# Nanobody mutations against an Ig-like domain-containing protein from Nostocales

A phenylalanine in a loop, directly after a glutamate, was the most distinctive residue of an otherwise largely polar site on the target, an Ig-like domain-containing protein from Nostocales. The sequence used may be a single domain of that protein. All structures and outcomes below are computed predictions, with no affinity measurements behind them.

Target: MYKKILLFFAITSMSAILTPTSSLAQTTGFQTPTGNIQCELVGEEQEKLRCEIGSSLRPRPPQPYRGFCEFDWGDGLLLSEFGKPNILCISDTIRDRNKYVLPYGSSWSNGGFTCVSRRTGLTCTNTTGNGFFLSREKWRVF

Starting nanobody (VHH): DVQLQESGGGLVQAGGSLRLSCAASGSISSFQLVGWWRQAPGKEREFVARINSKGSILLADSVKGRFTISIDSAENTLALQMNRLKPEDTAVYYCFAYNSKPYWGQGTQVTVSS

In silico complex, binder last:
Amino acid sequence: MYKKILLFFAITSMSAILTPTSSLAQTTGFQTPTGNIQCELVGEEQEKLRCEIGSSLRPRPPQPYRGFCEFDWGDGLLLSEFGKPNILCISDTIRDRNKYVLPYGSSWSNGGFTCVSRRTGLTCTNTTGNGFFLSREKWRVF
Amino acid sequence: DVQLQESGGGLVQAGGSLRLSCAASGSISSFQLVGWWRQAPGKEREFVARINSKGSILLADSVKGRFTISIDSAENTLALQMNRLKPEDTAVYYCFAYNSKPYWGQGTQVTVSS
Repeated sequence: MYKKILLFFAITSMSAILTPTSSLAQTTGFQTPTGNIQCELVGEEQEKLRCEIGSSLRPRPPQPYRGFCEFDWGDGLLLSEFGKPNILCISDTIRDRNKYVLPYGSSWSNGGFTCVSRRTGLTCTNTTGNGFFLSREKWRVF
Repeated sequence: DVQLQESGGGLVQAGGSLRLSCAASGSISSFQLVGWWRQAPGKEREFVARINSKGSILLADSVKGRFTISIDSAENTLALQMNRLKPEDTAVYYCFAYNSKPYWGQGTQVTVSS
């Protein structure tokens, strides 16, 4: 008389969940998903974050006086490691369609700067908590 | 979380020297930048010096030629060597680090008597 003992082997597969800790390779710059806002680290001794906006700053900021900027005015912001941003006065561009695309909901941090990309706009801050918000519709410095 | 601990503050006569140290709970070389700020009574906190992740040094104009900032990787400390001290260098000195957000020490008092 054979007594069959049913052994239930519970195979607990411990799948090691490899969460990719995205240590994104540090890029020197990025663009928003539409490409409207593009940012790059610039400078030698002091790092600066230069951000250009293709739709321009809206509302357009006045110059301090007529002829203050001999180049293009109101197309972006320059953020130093400390203190409030300045409005760009430039004759060149940092725009490059091949820049790293910063997805909505993601952040980028390099050189003492942190930027958060959202559908509503881009927010960047420096080491002192000064920074800006940029969007097609409005901009704010703080 | 990152903790920063300053030491080496004190009283010194004008023309003297003082060395500040800052110990970190994490690797100092892993920060985007590390540095020193100071705050005199009734004044806003002001920048003194920093080292960034590229090893580039920035000094405030008021301390150039007198102050030296350095990292001791073996000790995992940030240092500020302060030479030819003046009464206007009297302040609380804060160790500072940045990696996506700022981190501050509690501060150490430096008093320069004339």

Numbering is sequential along each chain and follows no antibody scheme. A script chose the mutations, all in the binder, and each mutant was compared with the baseline, the best design up to that point.

At the start, binder framework residues W37 and F47 lay against that phenylalanine, target F82. CDR2 faced target E45, E47 and E81, while CDR1 and CDR3 met target residues 109–114 and T127.

## Y98K+S100G

With Y98K+S100G in CDR3, the modelled interface deteriorated sharply. Y98 had rested on target G112 and T127 and hydrogen-bonded to T114. Lysine made additional hydrogen bonds nearby but left T127, as did binder L33. Glycine gave up the bonds from S100 to target S109 and T114. The new polar contacts probably could not compensate for lost packing and a more flexible loop.

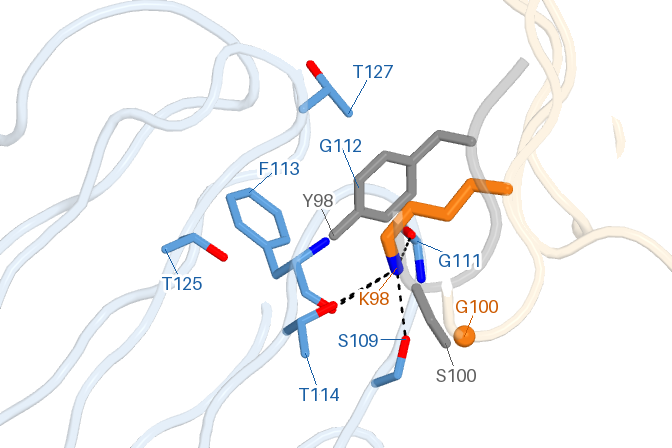
Y98K+S100G near target S109, T114 and T127, with old side chains gray, new ones orange and target residues blue. The close-ups each come from a single predicted structure, whose polar contacts are dashed; the description keeps to bonds found in a majority of the models.

## R50K+L58N+Y98W

R50K+L58N+Y98W caused a large deterioration in the modelled interface, leaving no reliable placement for the binder. In CDR2, R50 had paired with target E81 and bonded to the E45 backbone, and L58 had leaned on target Q46. Lysine has less reach than arginine, asparagine is polar and tryptophan is bulkier than tyrosine, but their effects could not be separated.

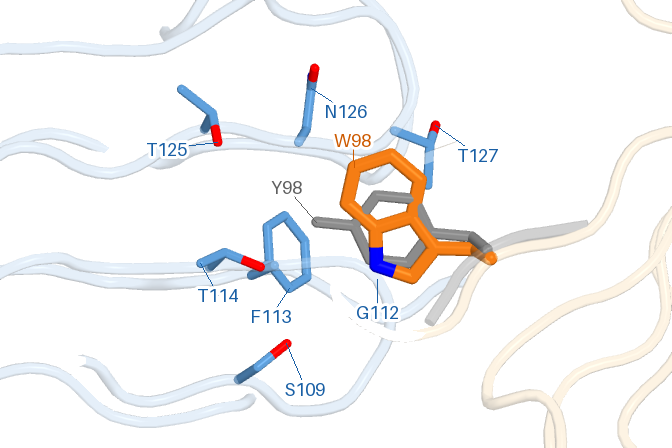
Y98W overlaid on the baseline pose, near target G112, T114 and T127.

## N52D+K54N+S56D

The modelled interface deteriorated greatly under N52D+K54N+S56D, and the binder's position became uncertain. These CDR2 mutations removed the salt bridge from K54 to target E47 and put aspartates where N52 and S56 had grazed target E47 and E45. Repulsion between like charges is a plausible cause.

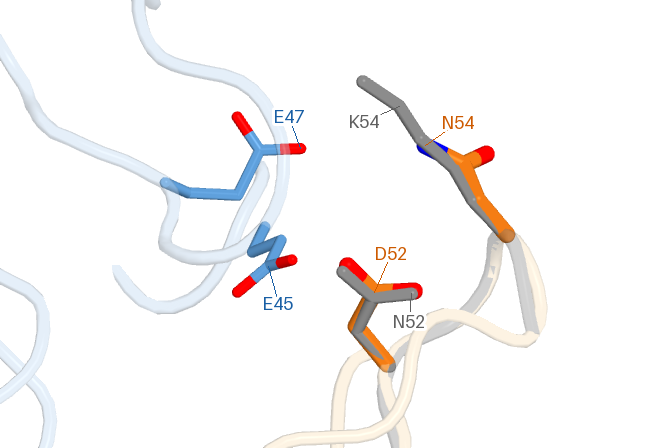
K54N and N52D overlaid on the baseline pose, beside target E45 and E47.

## Q32A+R50M

After Q32A+R50M, the modelled interface deteriorated severely, with no dependable pose. Q32 in CDR1 had hydrogen-bonded to target S109 and the G112 backbone, which an alanine side chain cannot do. Uncharged methionine could not reproduce the salt bridge from R50 to target E81. Either loss may have mattered.

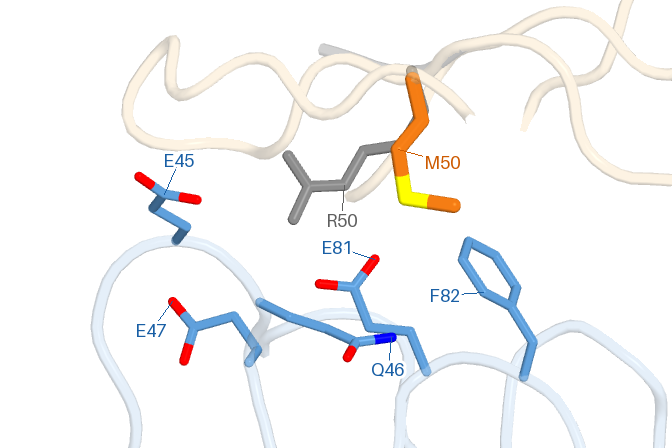
R50M overlaid on the baseline pose, near target E45, E81 and F82.

## L33F+R50Q+Y98N

L33F+R50Q+Y98N also brought a steep deterioration of the modelled interface and could not be placed reliably. L33 in CDR1 and Y98 had both lain against target T127. One grew, the other shrank, and glutamine removed the charge facing target E81, so packing and charge pairing may have suffered together.

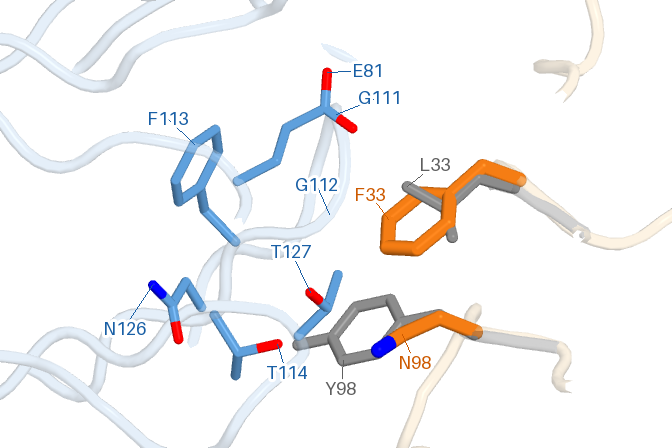
Y98N and L33F overlaid on the baseline pose, near target E81, G112 and T127.

## R50K+N52A+S56P

For R50K+N52A+S56P, the deterioration in the modelled interface was large, and no clear pose emerged. N52 and S56 had made only marginal contact with the target, and lysine retained the charge of R50. Proline may have distorted CDR2, but the contacts alone did not explain the result.

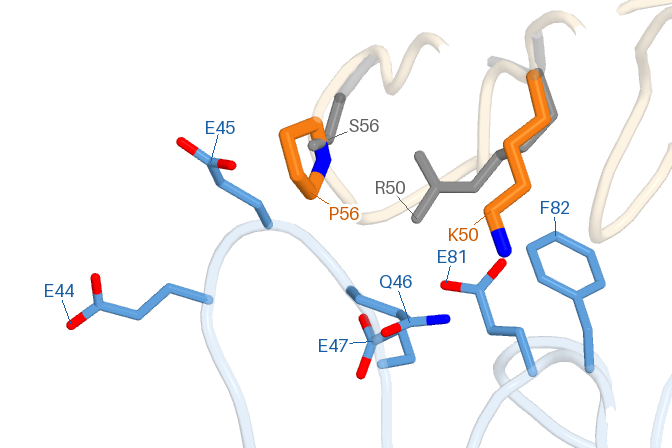
R50K and S56P overlaid on the baseline pose, near target E45, E47 and E81.

## L33H+F96H+Y98L

L33H+F96H+Y98L made the modelled interface deteriorate markedly, and the pose was unreliable. All the original side chains, including F96 in CDR3, had pressed against target T127. Histidines made this cluster more polar, while leucine lacked the hydroxyl that Y98 offered target T114. The cluster probably no longer matched the surface.

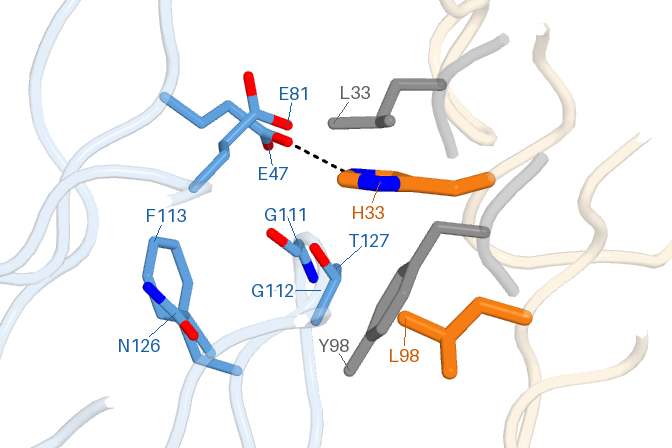
Y98L and L33H near target G112, F113 and T127.

## L33H+Y98Q

With L33H+Y98Q, the modelled interface again deteriorated sharply, and the binder found no settled position. Keeping F96 was therefore not enough. Polar replacements for both L33 and Y98 presumably covered target T127 and G112 less well.

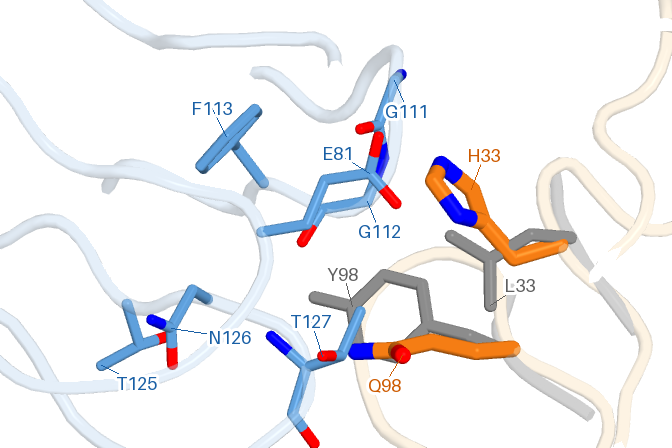
Y98Q and L33H overlaid on the baseline pose, near target G112 and T127.

## R50E+F96M+P102V

A large deterioration of the modelled interface followed R50E+F96M+P102V, whose placement was uncertain. Glutamate put a negative charge where R50 had paired with target E81, making repulsion a likely contributor. In CDR3, F96 had rested on target T127 and P102 had only brushed it, and their replacement may also have counted.

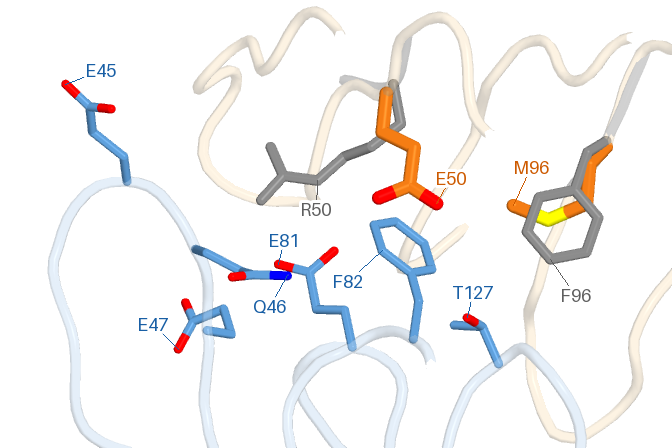
R50E and F96M overlaid on the baseline pose, near target E81, F82 and T127.

## Q32N+L33T+P102T

Q32N+L33T+P102T improved the modelled interface and became the baseline. The shorter N32 lost the hydrogen bonds of Q32 and only skimmed target S109–G111. T33 exchanged packing on target T127 for a bond to the G111 backbone, and T102 bonded to the T127 backbone. Elsewhere, binder K54 reached target N110, K64 paired with target E45 and Y98 met target N126. Small hydroxyl side chains may have suited the accessible backbone, although no mutation was tested alone.

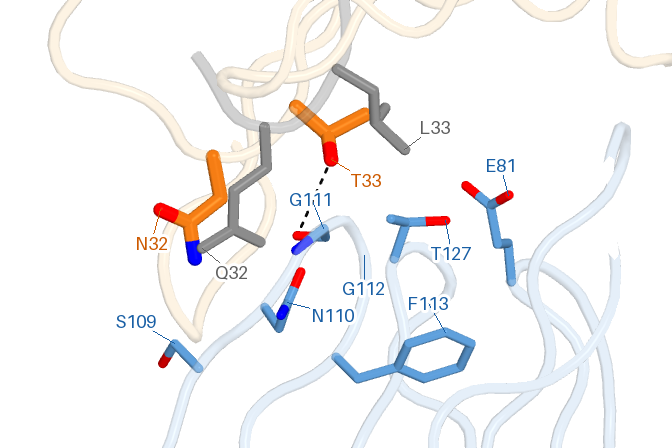
Q32N and L33T near target S109, G111 and T127.

## N32T+K54F

The modelled interface deteriorated with N32T+K54F. T32 fitted against target N110 and G111 and bonded to the G111 backbone, while F54 lay on target T28, L41 and N110. However, the links from K54 to target E47 and N110 disappeared, along with those from binder K64 to target E45 and L58 to target Q46. In this background, the losses apparently outweighed the new contacts.

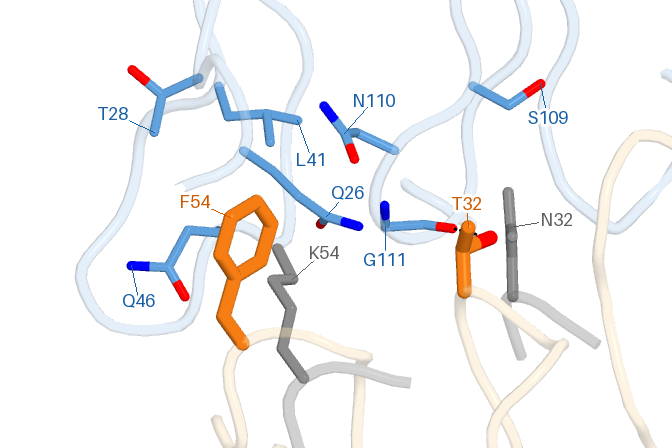
K54F and N32T near target T28, L41, N110 and G111.

## T33L+S53N+K54F

Under T33L+S53N+K54F, the modelled interface improved, and this mutant replaced the baseline. The pose shifted. The restored L33 traded the threonine's hydrogen bond for packing on target E81, G111 and G112. In CDR2, where S53 had made no lasting contact, N53 bonded to target N110 and the G111 backbone. F54 gave up the lysine's polar links to cover target T28, L41, Q46 and N110, and binder N32 gained bonds to target S109 and G111.

K54F had also been in the preceding mutant, so its value seemed to depend on its neighbours. The amide of N53 may have helped seat the ring.

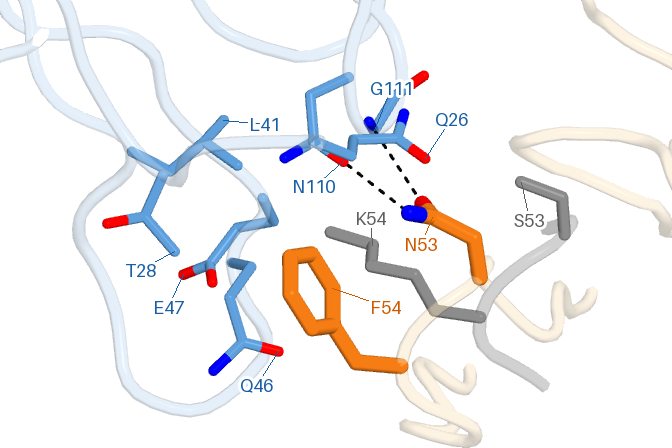
K54F and S53N near target T28, L41, N110 and G111.

## N32S+N53S+F54R

N32S+N53S+F54R led the modelled interface to deteriorate. The pose moved, S32 kept only the bond to the target G111 backbone, and S53 made no persistent contact. R54 formed a salt bridge with target E47 and bonded to N110, but the ring's broad packing was gone. Restoring that charge pair was apparently insufficient to offset the losses.

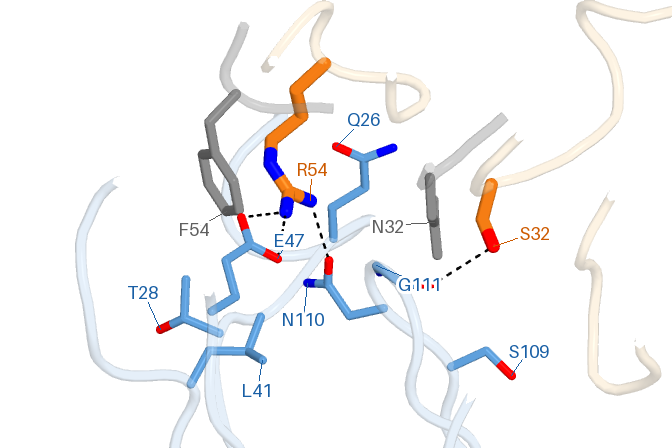
F54R and N32S near target L41, E47, N110 and G111.

## L33F+L58F

With L33F+L58F, the modelled interface deteriorated drastically, and no trustworthy pose remained. L33 had fitted against target E81, G111 and G112, while L58 had lain just within reach of target E45, E47 and E81. The larger, rigid rings may have crowded these surfaces.

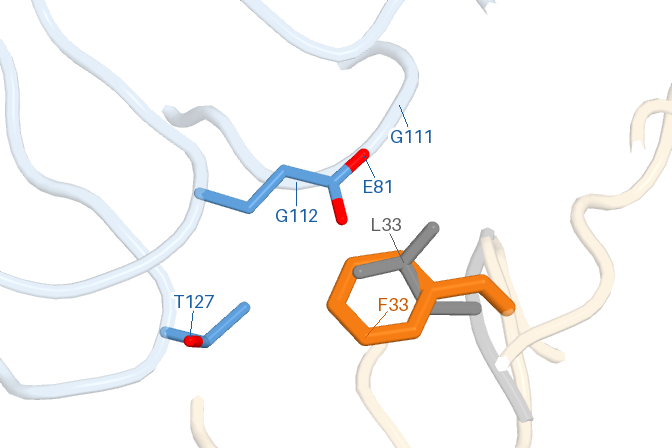
L33F overlaid on the baseline pose, near target E81, G111 and G112.

## L33T+R50H+Y98P

L33T+R50H+Y98P produced a severe deterioration of the modelled interface and an unresolved pose. Y98 had spanned target G111–F113 and T127 and bonded to T114, a role proline could hardly fill. Histidine, shorter and mostly neutral, was a poor stand-in for R50 at target E81. Because T33 had been tolerated earlier, these two mutations were the likelier causes.

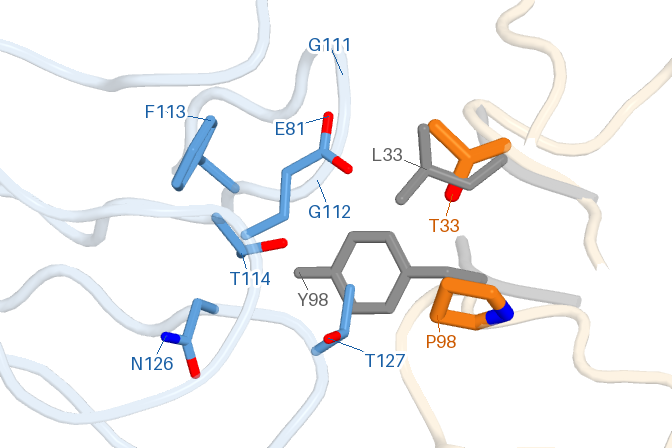
Y98P and L33T overlaid on the baseline pose, near target G112, T114 and T127.

## N32T+T102I

The modelled interface improved with N32T+T102I, which was carried forward as the baseline. T32 lost the hydrogen bond to target S109 but packed along S109–G111 and kept the G111 backbone bond. I102 surrendered the bond to the target T127 backbone and made little contact. In CDR2, N52 switched from target E45 to Q46, and both N53 and F54 reached target Q26. The gain may have come from this resettling, though neither mutation could be credited alone.

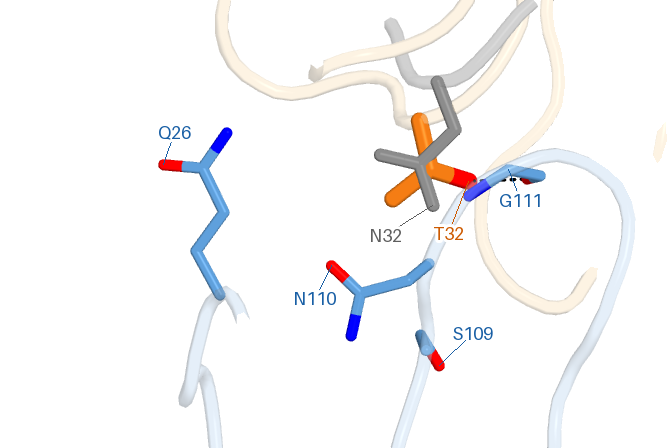
N32T near target Q26, S109, N110 and G111.

## N52S+N53F+I102L

After N52S+N53F+I102L, the modelled interface deteriorated substantially. N52 had bonded to target Q46, and N53 to target Q26, N110 and G111, but neither replacement held a stable contact. L102 gained packing on target T127, while binder T32, L33 and F54 each lost some. Removal of the CDR2 hydrogen-bond network was the likeliest explanation.

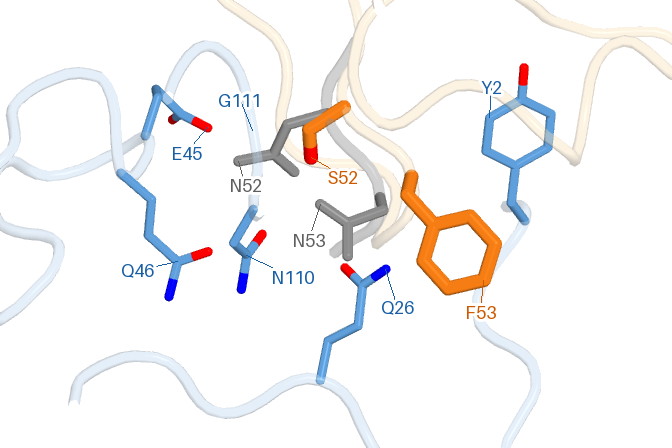
N53F and N52S near target Q26, Q46, N110 and G111.

## R50K+F54Y+S100A

For R50K+F54Y+S100A, the modelled interface deteriorated, so the baseline stood. K50 preserved the links to target E45 and E81. Y54 added hydrogen bonds to target T27 and N110 but no longer packed on Q26 or T27. A100 lost the backbone bond to target T114, and binder N53 lost its bond to target Q26. These conservative changes may have loosened the fit in several places.

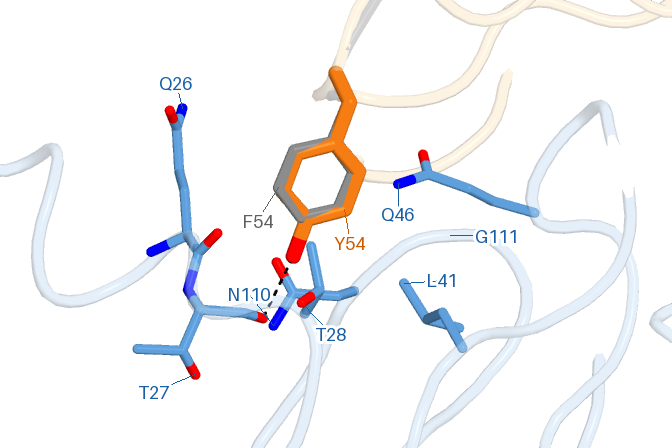
F54Y near target Q26, T27, L41 and N110.

## Final design and target preferences

The best design overall came from the N32T+T102I mutant and differed from the start by Q32T+S53N+K54F+P102I. Its modelled interface was greatly improved and was predicted with confidence.

Final nanobody: DVQLQESGGGLVQAGGSLRLSCAASGSISSFTLVGWWRQAPGKEREFVARINNFGSILLADSVKGRFTISIDSAENTLALQMNRLKPEDTAVYYCFAYNSKIYWGQGTQVTVSS

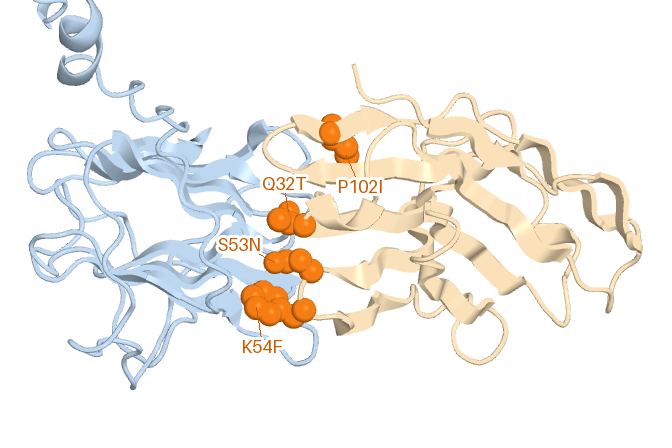
The final complex, with the target pale blue, the binder pale orange and side chains that differ from the start as orange spheres.

The predictions favored aromatic binder residues W37, F47 and F96 around target F82, a positive R50 facing target E81, and Y98 lying across target G112 and T127 while bonding to T114 alongside S100. Every mutant that replaced R50 or Y98 fared worse, although each carried other mutations too, and W37 and F47 were never varied.

Near target S109–G112, the models preferred a compact T32, an aliphatic L33 and the amide of N53. Together with N53, they favored a nonpolar ring at binder position 54, covering target Q26–T28, L41 and Q46, with N52 bonding to Q46.

The predictions argued against acidic CDR2 residues facing the target's glutamates, rings at binder positions 33 and 53, and loss of the tyrosine at position 98. Added hydrogen bonds or salt bridges did not reliably help when they came at the expense of packing.